# Mutations of a Nanobody Against a DUF4426 Domain-Containing Protein

The target is a DUF4426 domain-containing protein from Marinobacterium.

Target sequence: MRSLMVLLLTSLFTLSVHAEQKQIERGYEVHYNAFNSSFVTPEVAAANSILRSKVRALVNVAVFKLEQNGDKTAVRANIKGEASNLLQQIQTIEFKPIIEGDAIYYIGGFRFSEEERMTIELEVTPDPNQAPIKVSFNQTFYTE

Starting nanobody, the first parent sequence: EVQLVESGGGLVQAGGSLRLSCVASGISSPLLPMAWYRQPPGNERDWVATIMFGSPYYADSVKGRFTVSRDNAKNTLYLQMNSLEPEDTATYYCWDLLYQIWGQGTLVTVSS

This is the structural model for those sequences.
Amino acid sequence: MRSLMVLLLTSLFTLSVHAEQKQIERGYEVHYNAFNSSFVTPEVAAANSILRSKVRALVNVAVFKLEQNGDKTAVRANIKGEASNLLQQIQTIEFKPIIEGDAIYYIGGFRFSEEERMTIELEVTPDPNQAPIKVSFNQTFYTE
Amino acid sequence: EVQLVESGGGLVQAGGSLRLSCVASGISSPLLPMAWYRQPPGNERDWVATIMFGSPYYADSVKGRFTVSRDNAKNTLYLQMNSLEPEDTATYYCWDLLYQIWGQGTLVTVSS
Repeated sequence: MRSLMVLLLTSLFTLSVHAEQKQIERGYEVHYNAFNSSFVTPEVAAANSILRSKVRALVNVAVFKLEQNGDKTAVRANIKGEASNLLQQIQTIEFKPIIEGDAIYYIGGFRFSEEERMTIELEVTPDPNQAPIKVSFNQTFYTE
Repeated sequence: EVQLVESGGGLVQAGGSLRLSCVASGISSPLLPMAWYRQPPGNERDWVATIMFGSPYYADSVKGRFTVSRDNAKNTLYLQMNSLEPEDTATYYCWDLLYQIWGQGTLVTVSS
């Protein structure tokens, strides 16, 4: 009778699932993230007209065109966004541009409840003559 | 996985200058909001400066003396500290807002 002792601790080291989120499509890079608005300092929030709240999240988007020489150029885009919960309650995300020199960012927000899993869906149109770039991601938000 | 490593701290006389660096690894996004905090000996961490949306923001106590900047190609956040005062003595920490991760800190000592 052979005892094969396989002590495999298979779940000890999970890779981080919080790696930077980006999507490359048709020569564009779309970078996106979301975080609790309360993480923004009062000074930064005031300067950008951001409403800070433990129950409000921010969605941040930047769009780059990939150049033939390997460089990336920030570009304007039309951005439509929605946040939905597991009860299929939908909020429209209103994005505003923040432009600093050559940098172009889009910021929008939505409300959430403690430990609520949200689905964020974006339609990003850097070229009005092409179909939107569709981005979808999930994130759980905490009031702390 | 994001990791932050600070460097550039040391001993400097009042009126002097130092430049701190914070290298971020595991991420290469211009969207990463990053900040400098400092913790004086025996005190709480205080906010110093933030880069967010491509713009710098400062605590009142450091405005005009400190400059925060970011090199996105190197994933490096900088803090240029000029006209240093003994009250600036602290361990300086880099912070990322998205992942809520601190670096290990770098000690700055300003002697009178």

Every structure and outcome below is computed by a prediction model; none has been measured in an experiment.

## 1. Leu31→Gln

What happens when Leu31, a nonpolar CDR1 residue, becomes the polar amide Gln?

Prediction: The variant scores far below the parent sequence, which a variant replaces only by scoring above it. In the parent, Leu31 packs against a broad patch of the target: His31, Tyr32, Asn33, Asn60, Val61, Ala62 and Tyr105. Gln31 has no reliably modelled position, so its new contacts cannot be read. A likely reason is that a polar side chain replaces a nonpolar one in a well-packed spot.

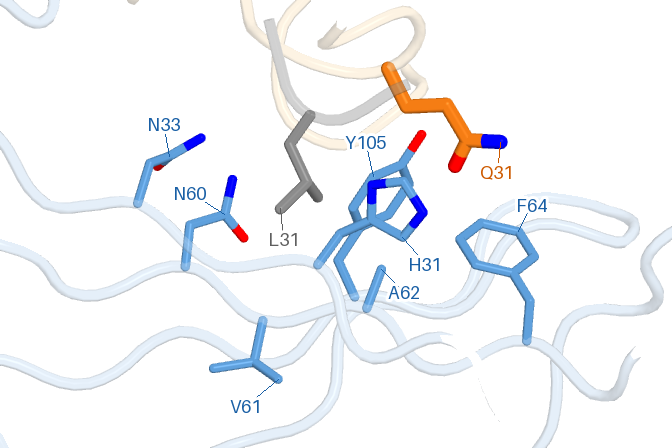
Leu31→Gln laid onto the earlier design's pose, with the old side chain in gray, the new one in orange and target residues including His31, Asn60 and Tyr105 in blue. Each close-up shows one of several predicted models, with close polar atoms joined by dashes; the discussion ignores those that don't recur across predictions.

## 2. Ser29→Tyr with Leu98→Lys

One mutation enlarges a small CDR1 residue; the other puts a positive charge in CDR3. How does the pair fare?

Prediction: The pair is strongly deleterious in silico, and the parent sequence stays. Ser29 makes only slight contact with the target's His31, while Leu98 packs on the target's Asn33. Neither new side chain is placed with confidence. Lysine's charge may suit Leu98's place poorly, but the two mutations are not separated here.

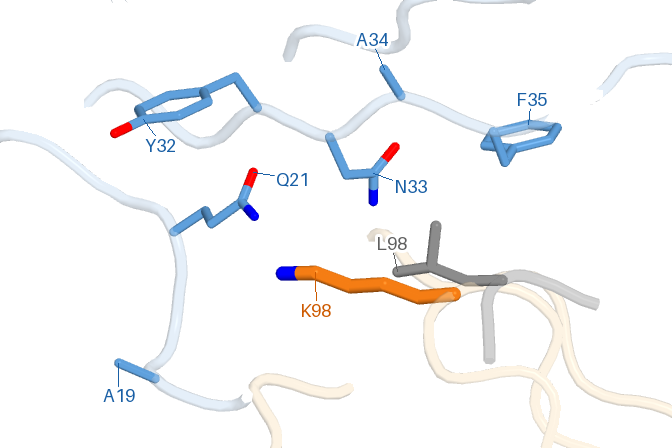
Leu98→Lys, with target residues including Asn33, Ala34 and Phe35 drawn.

## 3. Phe53→Ala

Phe53 sits in CDR2. What does cutting it back to a methyl group do?

Prediction: This variant underperforms the parent sequence in silico and is not carried forward. Phe53 packs on the target's Asn48, Ile50, Ile98, Tyr105 and Ile107, a largely nonpolar pocket. The model gives no dependable position for Ala53, but alanine is probably too small to fill the space that phenylalanine occupies.

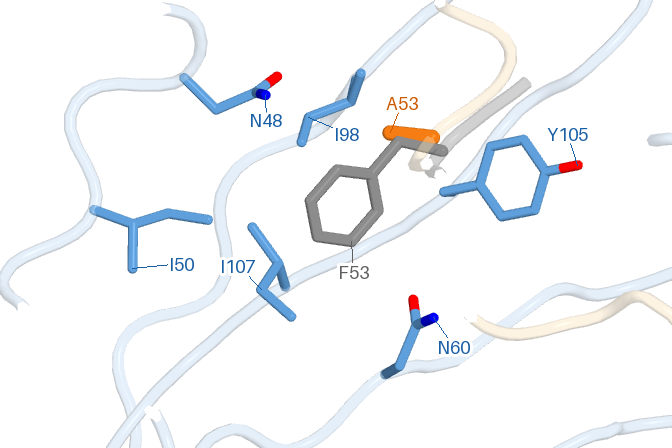
Phe53→Ala laid onto the earlier design's pose, with target residues including Ile50, Ile98 and Tyr105 drawn.

## 4. Gln100→Phe

Would an aromatic ring serve better than the polar Gln100 in CDR3?

Prediction: The predicted effect is strongly negative, so Gln100 remains. In the parent sequence it packs on the target's Phe39. A second aromatic ring might look attractive there, yet Phe100 is not placed confidently. The listed contacts do not explain so large a drop.

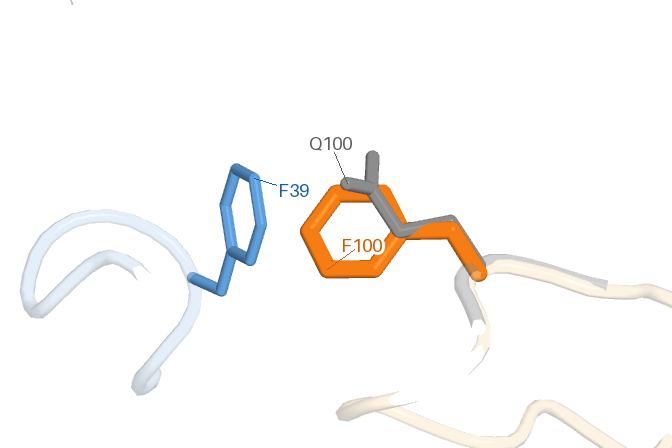
Gln100→Phe laid onto the earlier design's pose, with the target's Phe39 drawn.

## 5. Pro33→Tyr

Pro33 lies in CDR1. What does a large aromatic residue with a hydroxyl group do in its place?

Prediction: The mutation is predicted to be beneficial, and Tyr33 joins the parent sequence. Pro33 has no steady contact with the target. Tyr33 packs on the target's Val40 and Val44, and its side chain hydrogen-bonds to the backbone of the target's Thr41. Nearby, Ser28 and Ser29 gain hydrogen bonds to the target's His31, while Leu31 loses its packing there. The gain plausibly comes from tyrosine's combination of nonpolar surface and a polar group.

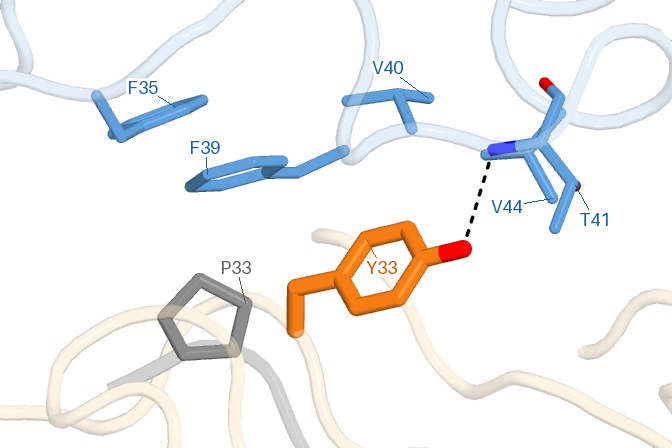
Pro33→Tyr, with target residues including Val40, Thr41 and Val44 drawn.

## 6. Tyr33→Gly with Tyr57→Ile

Both mutations remove a tyrosine, one in CDR1 and one in CDR2. Is the pair tolerated?

Prediction: No; the pair is expected to be a weaker binder than the parent sequence, which is kept. Gly33 loses steady contact with the target. Tyr57 packs on the target's Val44 and Ala47 and hydrogen-bonds to its Asn48; Ile57 only grazes Glu43 and Val44. Losing two aromatic, hydrogen-bonding side chains fits the result, though their shares cannot be told apart.

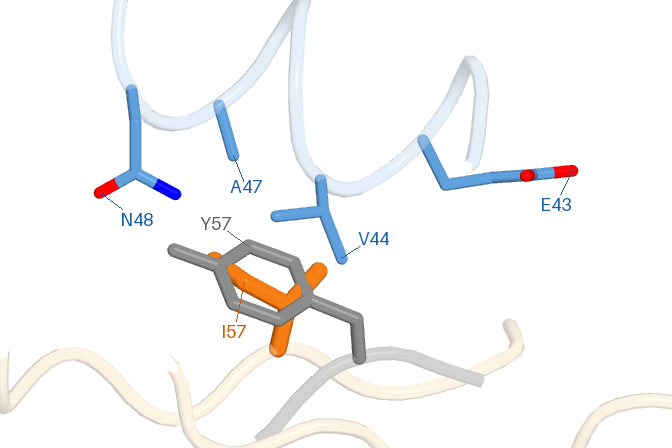
Tyr57→Ile, with target residues Glu43, Val44, Ala47 and Asn48 drawn.

## 7. Ser28→Leu with Leu32→Glu

In CDR1, a polar residue turns nonpolar and a nonpolar one turns acidic. What is the combined effect?

Prediction: The double variant ranks far below the parent sequence and is dropped. Ser28 offers a backbone hydrogen bond to the target's His31, and Leu32 packs on the target's Phe35, Asn60 and Tyr105. Neither replacement has a trustworthy modelled position. A negative charge beside those aromatic residues is a plausible problem, but the pair leaves the cause open.

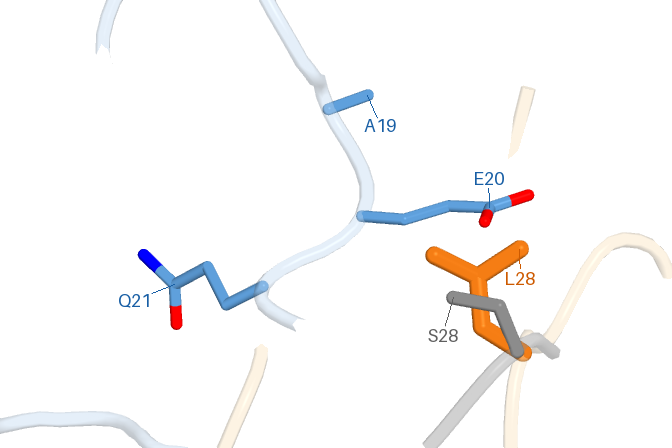
Ser28→Leu laid onto the earlier design's pose, with target residues Ala19, Glu20 and Gln21 drawn.

## 8. Ser29→His with Ser55→Lys

Two serines, in CDR1 and CDR2, give way to larger side chains that can carry positive charge. Does the pair help?

Prediction: It outperforms the parent sequence in silico, and both mutations are carried forward. His29 keeps the hydrogen bond to the target's His31 and now also packs on its Glu20 and Phe64. Lys55 replaces Ser55's hydrogen bond to the target's Glu100 with a salt bridge. Opposite charges make that exchange a reasonable explanation, though neither mutation is tested alone.

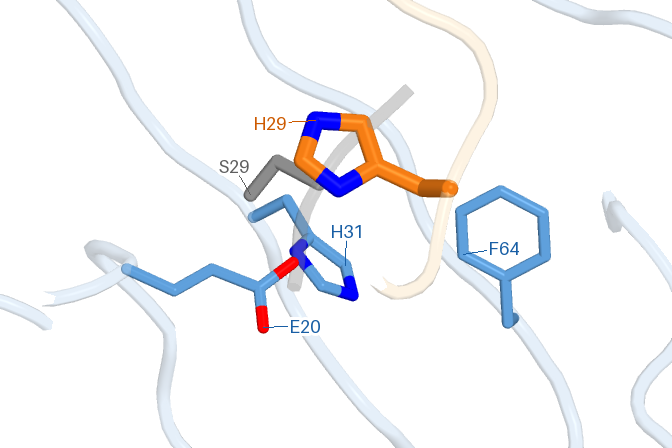
Ser29→His, with the old binder laid onto the new pose and target residues Glu20, His31 and Phe64 drawn.

## 9. Gly26→Tyr with Ser28→Arg

What if two small CDR1 residues both become large, one aromatic and one positively charged?

Prediction: The variant scores far below the parent sequence, which is unchanged. Tyr26 does pack on the target's Glu20, which Gly26 hardly reaches. Ser28, however, hydrogen-bonds to the target's Glu20 and Lys72 through both backbone and side chain, and Arg28 holds no steady contact. Positive charge near Lys72 may be unfavorable, but the mutations are not isolated.

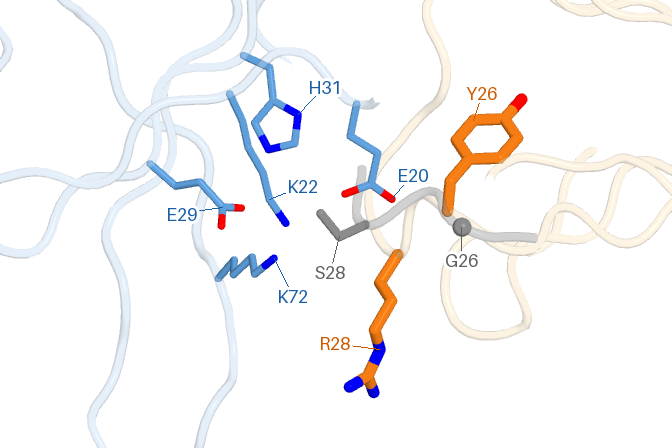
Ser28→Arg and Gly26→Tyr, with target residues including Glu20, Lys22 and Lys72 drawn.

## 10. Ser28→Asp with Tyr99→Asn

Here CDR1 gains a negative charge and CDR3 loses an aromatic ring. Which way does the score move?

Prediction: Downward; the pair is predicted to be deleterious, and the parent sequence stands. Asp28 forms a salt bridge with the target's Lys22 and keeps a backbone hydrogen bond to Lys72, but the bonds to Glu20 go. Tyr99 packs on the target's Glu20 and Gln21 and hydrogen-bonds to the backbone of Gln21, whereas Asn99 makes only passing contact with His18. The smaller Asn99 may simply reach less of the target, but this pair cannot assign the loss.

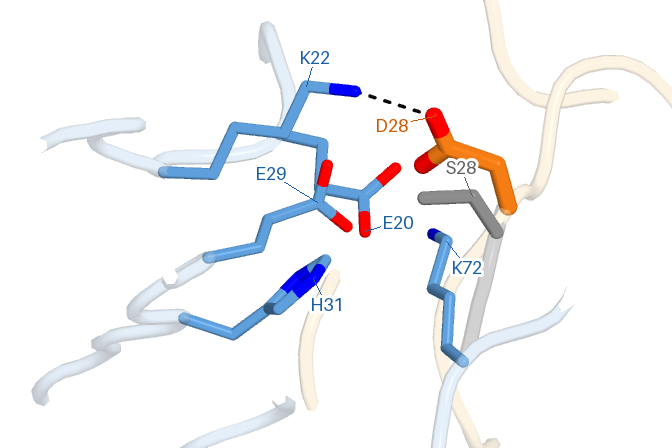
Ser28→Asp, with target residues including Glu20, Lys22 and Lys72 drawn.

## 11. Met52→Phe

Can a rigid aromatic ring replace the flexible Met52 in CDR2?

Prediction: Not without cost: the variant underperforms the parent sequence, and Met52 stays. Met52 packs on the target's Val40, Val44 and Ile50. Phe52 keeps Val44 and Ile50 but exchanges Val40 for Asn48. Trading a nonpolar neighbor for a polar one may contribute, although the change in contacts is modest.

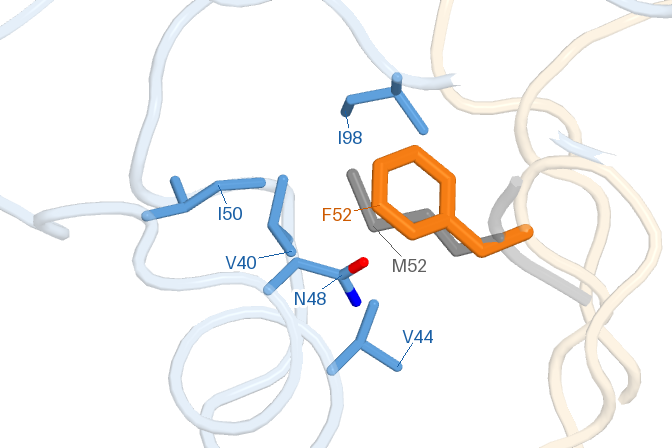
Met52→Phe, with target residues including Val40, Val44 and Asn48 drawn.

## 12. Ser28→Asp

What does the acidic mutation in CDR1 do on its own?

Prediction: By itself, Asp28 is expected to make a weaker binder, so Ser28 is retained. It forms salt bridges with the target's Lys22 and Lys72, yet it also sits near the like-charged Glu29 and gives up the hydrogen bonds to Glu20. Repulsion from the acidic neighbors may outweigh the attraction to the lysines.

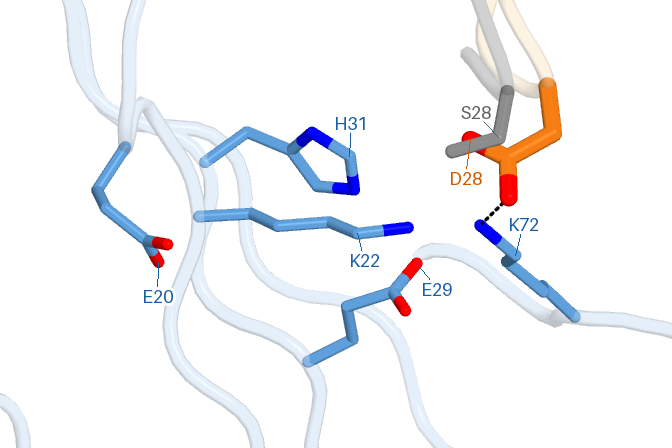
Ser28→Asp, with target residues including Glu20, Lys22, Glu29 and Lys72 drawn.

## 13. Tyr57→Trp with Leu98→Ser

One aromatic residue replaces another in CDR2, while a nonpolar CDR3 residue becomes small and polar. What results?

Prediction: The predicted effect is strongly negative, and neither mutation is kept. Trp57 still packs on the target's Val44 and Ala47, and adds Glu43, but loses the hydrogen bond to Asn48. Leu98 packs on the target's Asn33, Phe35 and Asn60; Ser98 scarcely meets Asn33. Lost nonpolar surface at position 98 is a likely contributor, not an isolated cause.

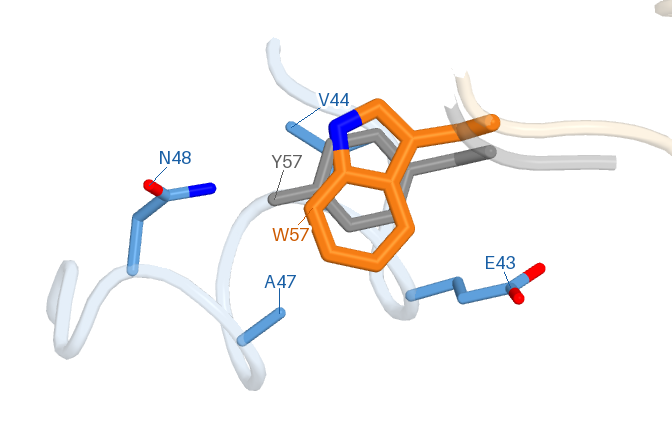
Tyr57→Trp, with target residues Glu43, Val44, Ala47 and Asn48 drawn.

## 14. Ile101→Val

How much can one fewer carbon matter at Ile101 in CDR3?

Prediction: A great deal, in the model: the variant ranks far below the parent sequence, which keeps Ile101. Ile101 packs on the target's His18, and the shorter Val101 has no steady contact. Ser28 and Val2 also lose hydrogen bonds to the target. Reduced reach may play a part, but these contacts do not fully account for so large a drop.

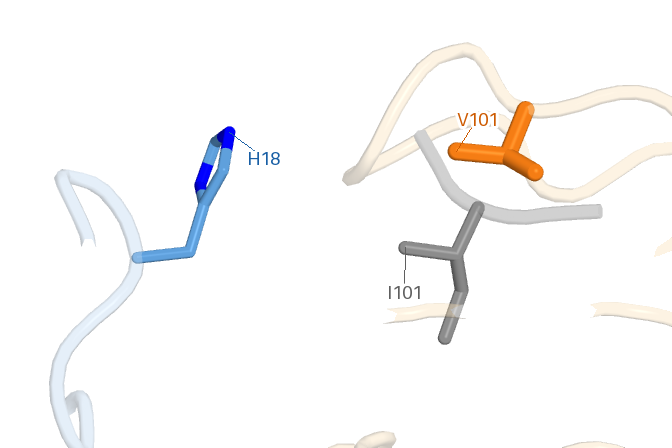
Ile101→Val, with the target's His18 drawn.

## 15. Tyr57→Leu

Is nonpolar bulk alone enough at position 57 in CDR2?

Prediction: Apparently not, since the variant scores below the parent sequence and Tyr57 remains. Leu57 packs on the target's Val44 and Ala47, as Tyr57 does, and also on Glu43. What it cannot supply is the hydrogen bond to the target's Asn48, and that lost polar contact is the likely reason.

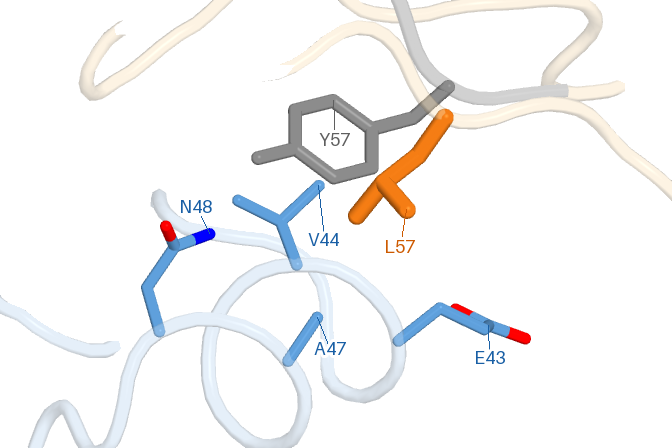
Tyr57→Leu, with target residues Glu43, Val44, Ala47 and Asn48 drawn.

## 16. Phe53→Met with Gln100→Glu

CDR2 exchanges an aromatic residue for a flexible nonpolar one, and CDR3 gains a negative charge. What is the net effect?

Prediction: The pair is predicted to be neutral, so the parent sequence is retained. Met53 still packs on the target's Ile98, Glu100 and Tyr105, gaining Ala103 but losing Asn48 and Ile107. Glu100 in the binder packs on the target's Phe39 just as Gln100 does. Methionine probably preserves enough nonpolar bulk, though offsetting effects cannot be excluded.

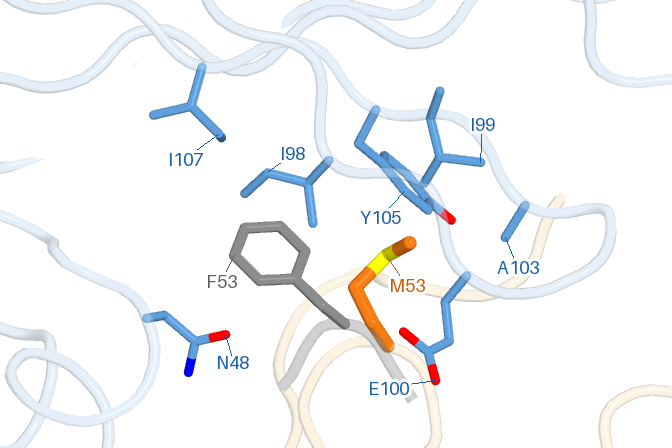
Phe53→Met, with target residues including Asn48, Ile98, Ala103 and Tyr105 drawn.

## 17. Tyr99→Asn

What does the CDR3 mutation from tyrosine to asparagine do when made alone?

Prediction: It is deleterious in silico, and Tyr99 stays in the parent sequence. Tyr99's packing on the target's Glu20 and Gln21 disappears, along with its side-chain hydrogen bond to the backbone of Gln21. Asn99 finds no steady contact, probably because it is smaller and lacks the ring.

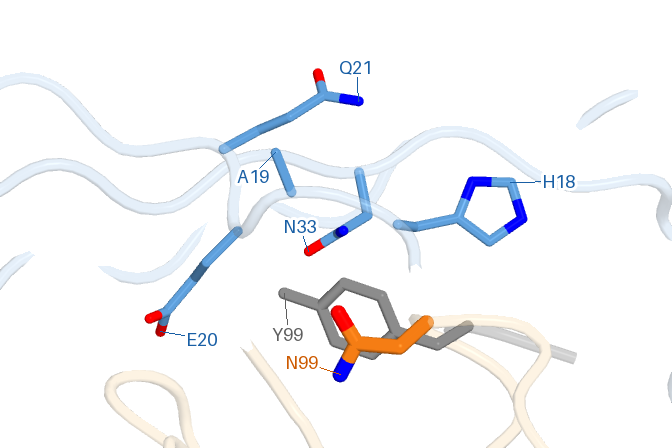
Tyr99→Asn, with target residues including His18, Glu20 and Gln21 drawn.

## 18. Leu31→Gln

The CDR1 mutation from the first question returns, now beside Tyr33, His29 and Lys55. Is its effect the same?

Prediction: No; this time it scores above the parent sequence and is carried forward. Leu31 no longer has steady contact with the target in this parent. Gln31 packs on the target's Phe64, Ala103 and Tyr105, and its side chain hydrogen-bonds to the backbone of Ile104. With little nonpolar packing left to lose, a polar side chain can plausibly add contacts.

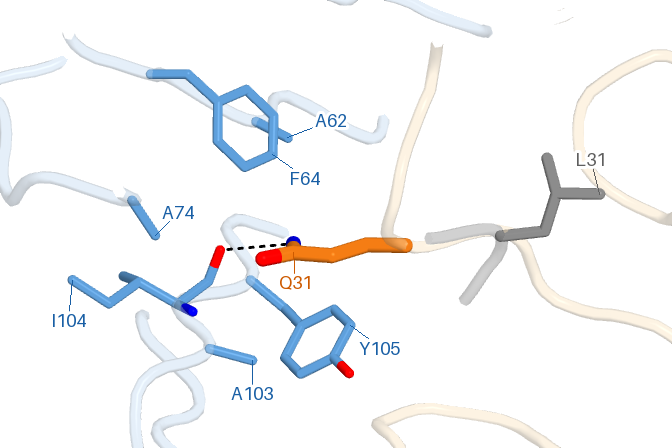
Leu31→Gln, with target residues including Phe64, Ala103, Ile104 and Tyr105 drawn.

## The best design

The last variant is the best overall and is predicted to be far better than the starting nanobody. It carries Ser29→His, Leu31→Gln, Pro33→Tyr and Ser55→Lys.

Final sequence: EVQLVESGGGLVQAGGSLRLSCVASGISHPQLYMAWYRQPPGNERDWVATIMFGKPYYADSVKGRFTVSRDNAKNTLYLQMNSLEPEDTATYYCWDLLYQIWGQGTLVTVSS

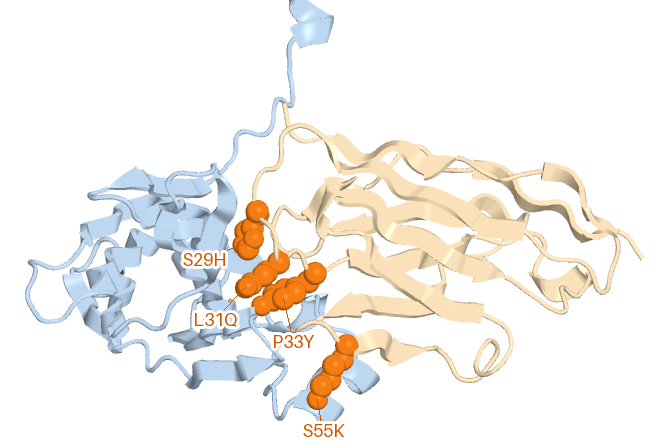
The whole final complex, with the target in pale blue, the binder in pale orange and the side chains that differ from the start as orange spheres.

## What this target wants from a binder

The predictions favor aromatic side chains that also form hydrogen bonds at binder positions 33, 57 and 99. At 57, nonpolar bulk alone falls short; at 99, asparagine is too little. Position 53 needs nonpolar bulk to meet the target's Ile98 and Tyr105: alanine fails, while methionine appears tolerable, though it was tested only alongside another mutation.

Met52 and Ile101 are best kept, even against similar nonpolar residues. Leu98 also looks worth keeping, since both pairs that replace it with a polar or charged residue do badly, but neither isolates it. Gln100 should not become phenylalanine; glutamate there is tested only within a neutral pair.

Charge needs care. Lys55 suits the target's Glu100, and His29 suits the nearby His31 and Phe64, though their benefit is known only jointly. Ser28 sits between acidic and basic target residues, where a small polar side chain is favored: aspartate loses alone, and arginine and leucine lose in pairs.

Finally, context matters. Gln31 is unfavorable while Leu31 is well packed, and favorable once that packing has gone, so a mutation rejected in one parent sequence can merit another trial in a later one.